# Design review: a minibinder for a Cytophagales DUF7674 protein

The binder covered a largely helical surface of a DUF7674 domain-containing protein from Cytophagales, where exposed phenylalanines and leucines lay beside a basic edge. All structures here were predicted, and the binding outcomes came from computed assessments of those interfaces, not from measurement.

Target sequence: MKNEISRNELLNILANRIPEARREFMRMPDQLSVAAILNKLFDITASLISQHKFRVVKRCLLVAEDLLKEGDHDIRTSLKTVYMYRLATLLYKRDAQSEFVHFLLPIGLRTEFHRNTYPDE

Starting binder, 65 residues: MDDEEFLDDVEFAIQVLREKIEKLKKKAKGSGNKEEIRKELEEYLEMLEALERELEEDEEEEEED

Predicted structure:
Amino acid sequence: MKNEISRNELLNILANRIPEARREFMRMPDQLSVAAILNKLFDITASLISQHKFRVVKRCLLVAEDLLKEGDHDIRTSLKTVYMYRLATLLYKRDAQSEFVHFLLPIGLRTEFHRNTYPDE
Amino acid sequence: MDDEEFLDDVEFAIQVLREKIEKLKKKAKGSGNKEEIRKELEEYLEMLEALERELEEDEEEEEED
Repeated sequence: MKNEISRNELLNILANRIPEARREFMRMPDQLSVAAILNKLFDITASLISQHKFRVVKRCLLVAEDLLKEGDHDIRTSLKTVYMYRLATLLYKRDAQSEFVHFLLPIGLRTEFHRNTYPDE
Repeated sequence: MDDEEFLDDVEFAIQVLREKIEKLKKKAKGSGNKEEIRKELEEYLEMLEALERELEEDEEEEEED
């Protein structure tokens, strides 16, 4: 019996898992698409990286990992095509910050990062 | 709850960063583009310092038993 995370649960899960961003997620309209919500998650992640708030970045990455594993089809697809695509683009740079964020990637996100960087593999 | 994984990642990253910094220092002593190497070294040293601060803040909390 498989209980997948649905679109209706997404904002609540993000707000609970990332308390530092709770206000931003709780202000979002309930009818937004999964893609719009995951774009917001990326924007928050990227902002936190630029601020060197890596403890909170890790929380963003861990909830994204759980969404990749436990999300419904729409969530899993948007995580790969929106969130991970943009994250791989951001981390393509070879600076110290990007290398450290790469160390924070959980296994599922690291696999998706590799696919976006080396797509024929 | 998630902090243990973060701290483990920090500890591993510090080890890797120190190795990379030493390689950059050796590269800077050789011939080549020293300005680019110096800028890269500065970035890596700044990151190392930030990560070491993350560990120090956790150790201060542990000393309160």

The binder presented two helices. From the first, Phe6 lay against target Phe54, Arg55, Lys58 and Leu104, while Val10, Phe12, Ala13 and Val16 covered target Phe100 and Phe103. From the second, Tyr44, Met47 and Leu51 met the target between Ala96 and Phe100. Acidic binder residues paired with target Arg55, Lys58 and Arg59. Each variant was made from, and compared with, the best design so far, called the baseline.

## The surface around target Phe54

After Phe6Ile, the binder was predicted to bind more loosely. The ring had rested on target Phe54 and Leu104 and along Arg55 and Lys58, whose long aliphatic stems offer nonpolar surface. The variant could not be placed reliably, so its contacts were unknown, but a smaller, branched side chain probably could not span that patch.

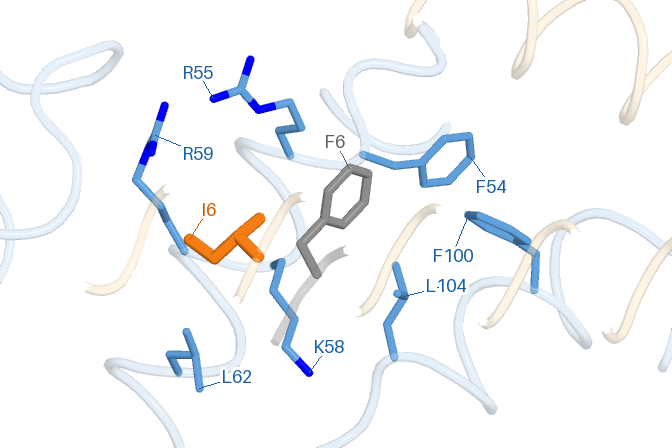
Phe6Ile beside target Phe54, Arg55, Lys58 and Leu104, with the old side chain gray, the new one orange and target residues blue. Dashes in these pictures mark polar contacts in a single prediction; some don't hold up in repeat predictions, and the text doesn't count them.

Met47Thr rendered the binder less potent than the baseline in the prediction. Methionine had reached from the second helix to target Phe54, Ala96, Gln97 and Phe100, whereas threonine touched only Ala96. A new salt bridge between binder Glu5 and target Lys58 apparently did not make up for the lost packing.

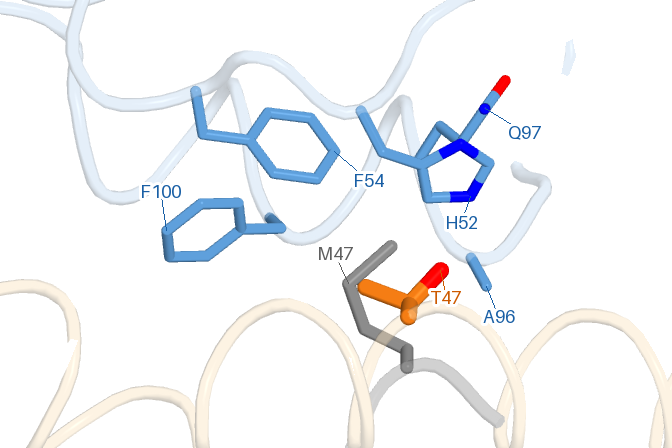
Met47Thr with target Phe54, Ala96, Gln97 and Phe100.

Following Met47Ala, the target was expected to be bound less well than by the baseline. The modelled placement was too uncertain to interpret. Alanine favors helices and is nonpolar, so the likelier problem was that it lacked methionine's reach toward the target's rings.

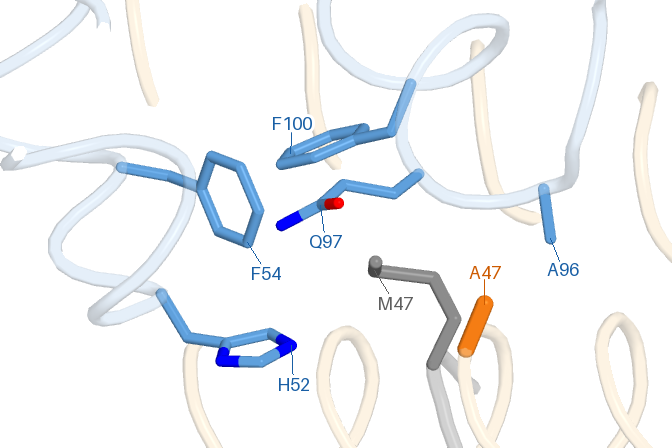
Met47Ala with target Phe54, Ala96, Gln97 and Phe100.

Phe6Lys + Met47Val was expected to weaken binding greatly. Again no dependable binding arrangement emerged. Lysine would bring positive charge near target Arg55 and Lys58, and valine would shorten the side chain at 47, but the loss could not be divided between them. The starting design remained the baseline.

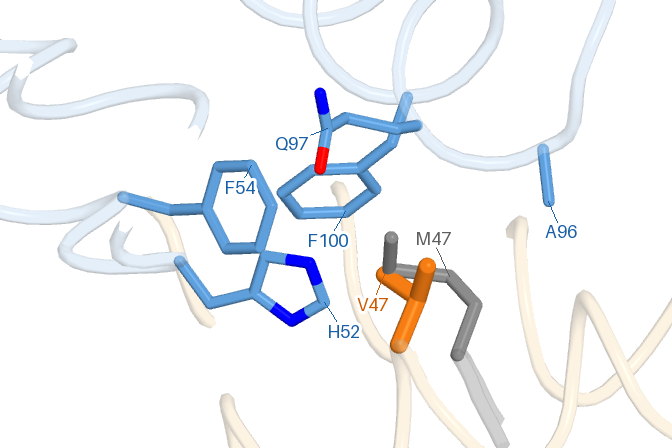
Met47Val, one mutation of the pair, with target Phe54, Ala96, Gln97 and Phe100.

## The helix bearing target Phe100, and the basic edge

When Leu17Phe was introduced, the computed verdict was an improvement. Leucine, on the first helix, had made no consistent contact with the target, while phenylalanine met target Ala96, Glu99, Phe100 and Phe103. The longer, flat side chain seemed to close a gap beside the target's aromatic rings. This variant became the baseline.

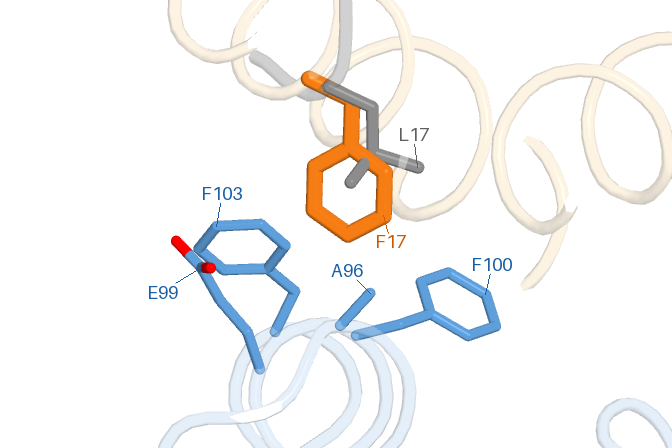
Leu17Phe with target Ala96, Glu99, Phe100 and Phe103.

After Phe17Trp, the binder was predicted to hold the target more loosely. Tryptophan kept the same neighbors and added a hydrogen bond to target Glu99, so the contacts alone did not explain the loss. The larger ring may have fitted less comfortably, and Phe17 stayed.

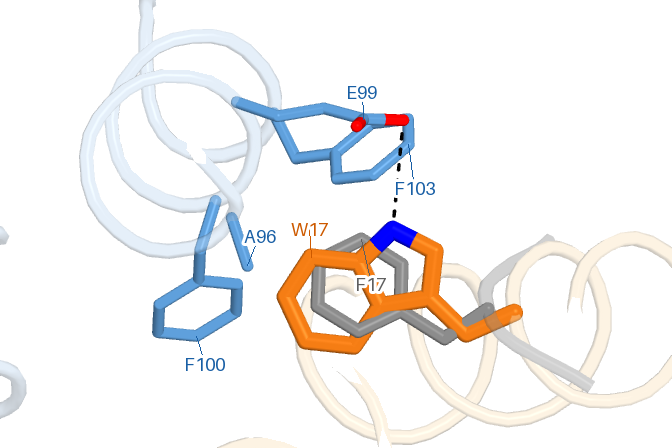
Phe17Trp with target Ala96, Glu99, Phe100 and Phe103.

Phe6Met made the modelled binder far less potent than the baseline. Phe6 had by now added target Phe100 to its partners, but with methionine the binder's position became uncertain. Together with the isoleucine result, this suggested that hydrophobicity was not enough and that the shape of the ring mattered.

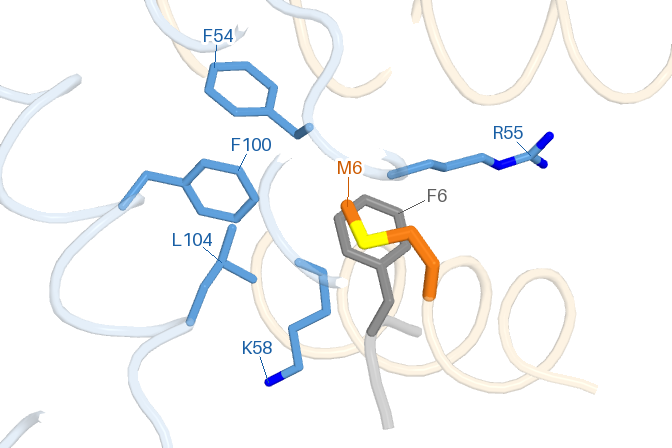
Phe6Met with target Phe54, Arg55, Lys58, Phe100 and Leu104.

Following Asp58Tyr, the target was predicted to be bound about as well as before. The second-helix aspartate had formed a salt bridge with target Arg55, which tyrosine only grazed. That bridge may have been dispensable because binder Asp3 and Glu54 also paired with the arginine. The mutation was not carried forward.

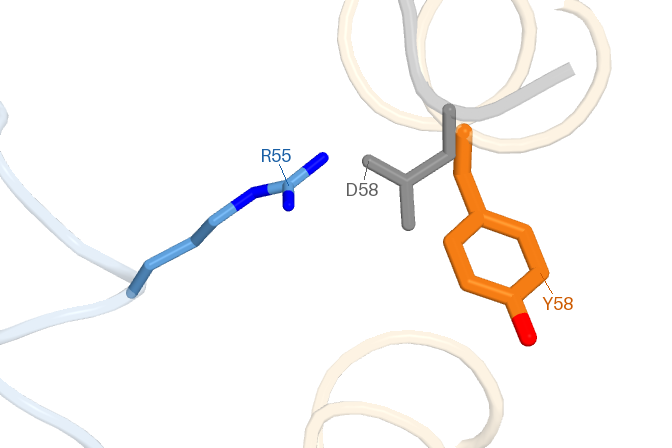
Asp58Tyr with target Arg55.

Glu43Asp was expected to improve binding. Glutamate, on the second helix, had only brushed target Asp95 and Ala96, whereas aspartate settled against Ala96 and hydrogen-bonded to its backbone. The shorter side chain probably held its carboxylate at a better distance from the backbone amide, with less flexibility to lose. Asp43 joined Phe17 in the baseline.

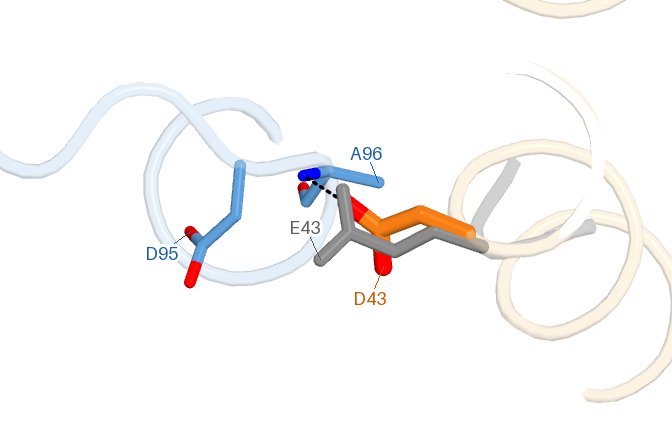
Glu43Asp with target Asp95 and Ala96.

With Phe17Val introduced, the computed verdict was a large impairment. The ring's contacts with target Ala96, Glu99, Phe100 and Phe103 disappeared, and valine made no lasting ones of its own. It was presumably too short to cross the gap, and its branching near the backbone also suits helices poorly.

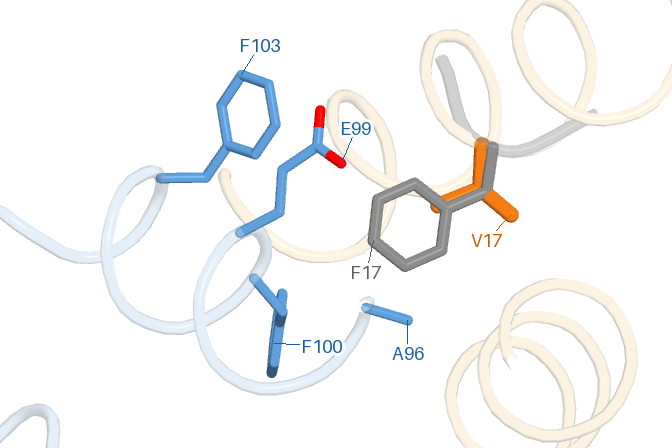
Phe17Val with target Ala96, Glu99, Phe100 and Phe103.

## The rim by target Leu62, and the aromatic patch

After Asp2Glu + Glu46Gly, the binder was predicted to bind much as before. In the binder's N-terminal loop, Glu2 kept the contact with target Leu62 and gained a salt bridge to target Arg17. Position 46, on the second helix, had no persistent target contact with either residue. The pair could have been individually neutral or mutually offsetting, and neither mutation was kept.

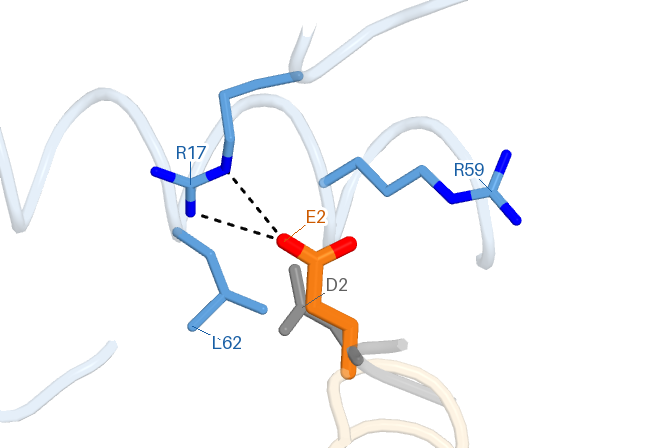
Asp2Glu, from the double variant, with target Arg17, Arg59 and Leu62.

Phe6Trp left the binder less potent than the baseline in the model. Tryptophan met the same target residues as phenylalanine, and binder Met1 gained contacts with target Lys58 and Leu62. However, binder Val10 lost target Phe100, Val16 lost target Phe103, and Asp3 lost its salt bridge to target Arg59. The bulkier ring may have shifted the first helix, disturbing contacts well away from the mutation.

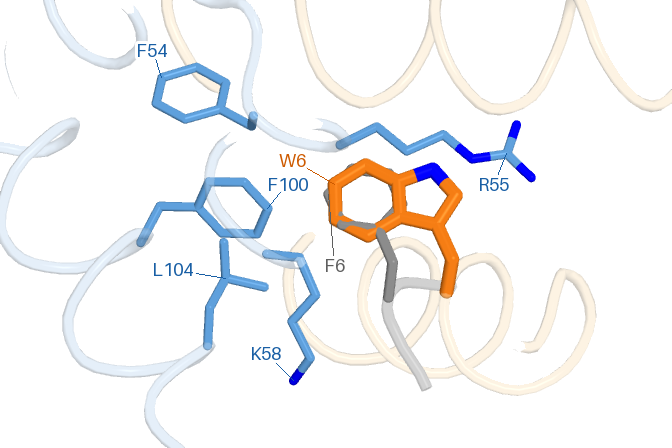
Phe6Trp with target Phe54, Arg55, Lys58, Phe100 and Leu104.

Following Phe17Leu, the target was expected to be bound less well than by the baseline. This restored the starting residue, which again failed to engage the target consistently. Phenylalanine's advantage therefore held with Asp43 present. It appeared to be the best-matched size tried here, with valine and leucine too short and tryptophan perhaps too bulky.

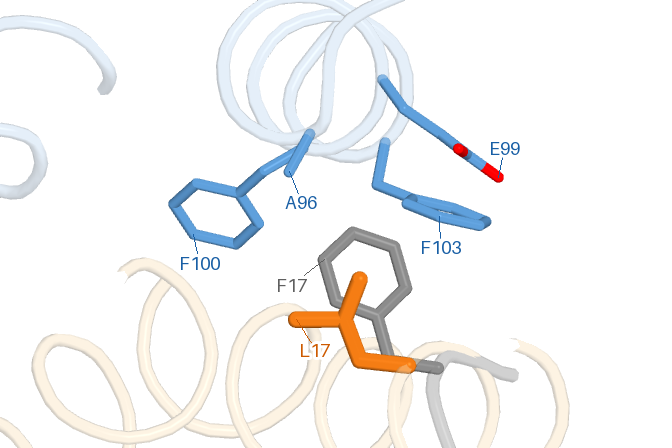
Phe17Leu with target Ala96, Glu99, Phe100 and Phe103.

## The flanks at target Phe103 and His52

Val16Lys + Ala50Glu was expected to strengthen binding. On the first helix, lysine kept valine's contact with target Phe103, plausibly through its aliphatic stem. On the second, Glu50 reached target His52, which alanine had not engaged, lying against it and forming a hydrogen bond. That new contact was a possible explanation, but neither mutation was tested alone. Both entered the baseline.

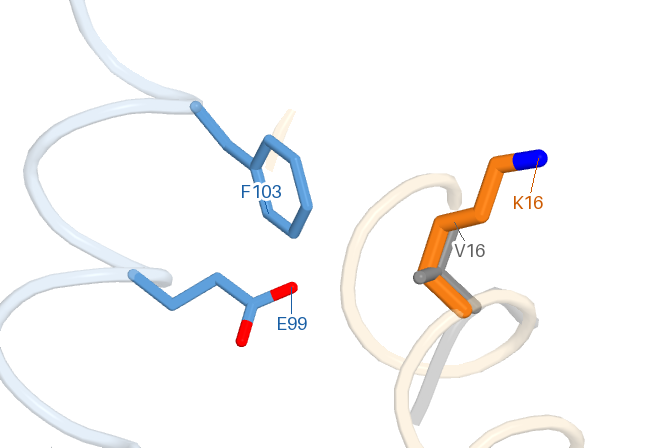
Val16Lys, one of the paired mutations, with target Glu99 and Phe103.

When Phe12Ile + Glu54Pro was introduced, the computed verdict was a severe impairment. Binder position 12 lost its contact with target Phe103, and both position 54 and Asp3 lost their salt bridges to target Arg55. Proline lacks the amide hydrogen needed within a helix and may have distorted the second one, although its share of the loss could not be separated from isoleucine's.

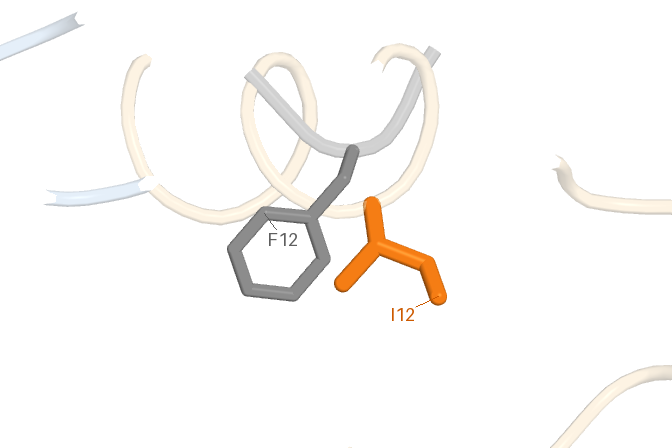
Phe12Ile, with the old binder overlaid on the new pose and no target residue near enough to be drawn.

After Asp2Glu alone, the binder was predicted to bind about as tightly as the baseline. Glu2 again touched target Leu62 and formed the salt bridge to target Arg17. An exposed ion pair on a flexible terminus probably gains little over contact with water. The result also suggested that Glu46Gly had been roughly neutral earlier. Asp2 was retained.

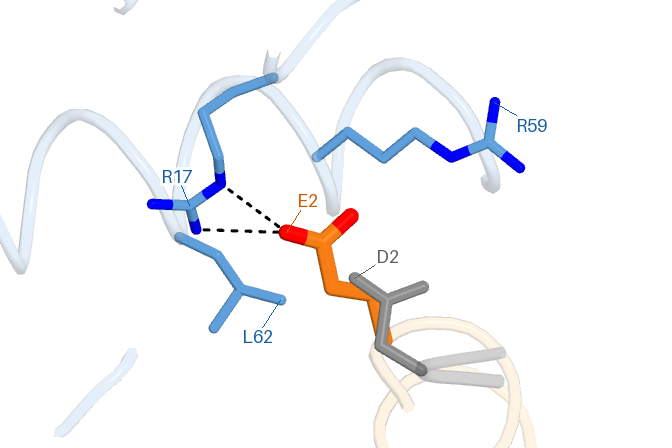
Asp2Glu as a single mutation, with target Arg17, Arg59 and Leu62.

Phe12Leu + Leu51Gly rendered the binder less potent in the prediction. Leu12 still met target Phe103, but Gly51 hardly reached target Phe100. Binder Phe17 also lost target Phe103, and Asp43 lost its hold on target Ala96. New contacts from binder Glu5 to target Lys58 and from Asp9 to target Phe103 did not compensate. Glycine may have left a cavity and loosened the second helix, but the pairing prevented assigning the loss to either mutation.

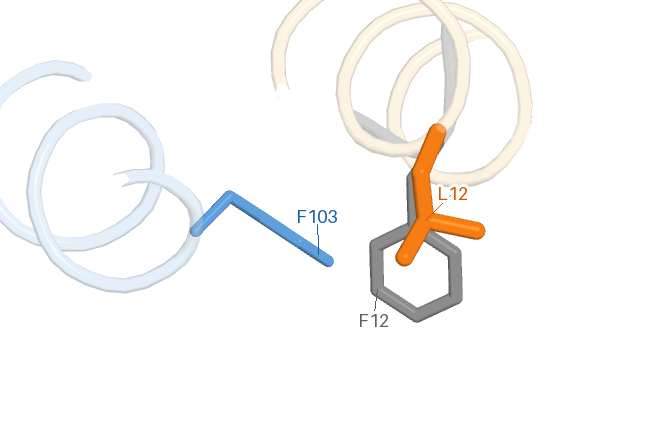
Phe12Leu, from the double variant, with target Phe103.

## What this target wants from a binder

The best design carried Val16Lys + Leu17Phe + Glu43Asp + Ala50Glu. Its interface was modelled with confidence, and it was predicted to bind far better than the starting design.

Final binder: MDDEEFLDDVEFAIQKFREKIEKLKKKAKGSGNKEEIRKELEDYLEMLEELERELEEDEEEEEED

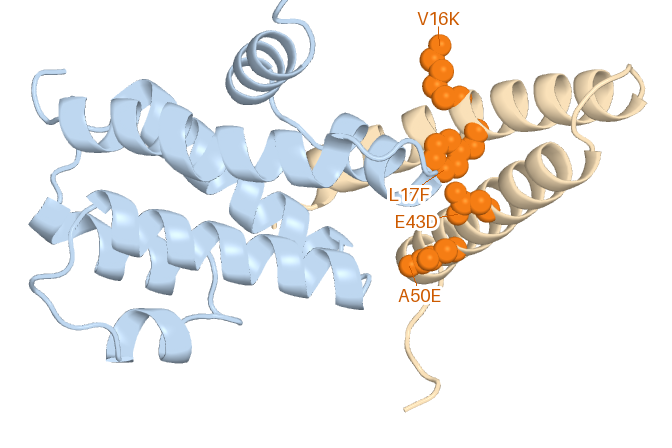
The final complex, with the target pale blue, the binder pale orange and the side chains that differ from the start shown as orange spheres.

The predictions favored close, well-sized nonpolar packing over target Phe54, Phe100, Phe103 and Leu104. Binder positions 6 and 17 each did best with phenylalanine, ahead of both the aliphatic replacements and tryptophan. Position 47 favored methionine's long, flexible side chain over threonine or alanine. Phe12 and Leu51 also covered this patch and looked worth preserving, although they were changed only in pairs.

Around that core, the predictions favored a short acidic residue at binder position 43, able to hydrogen-bond to the backbone of target Ala96. They also favored Lys16 and Glu50 together, against target Phe103 and His52. Acidic residues complemented the target's basic edge, but gaining a salt bridge at binder position 2 or losing one at 58 made little computed difference. The changes to avoid were shrinking the core side chains, enlarging Phe6 or Phe17 to tryptophan and, more tentatively, placing proline or glycine where the second helix faced the target.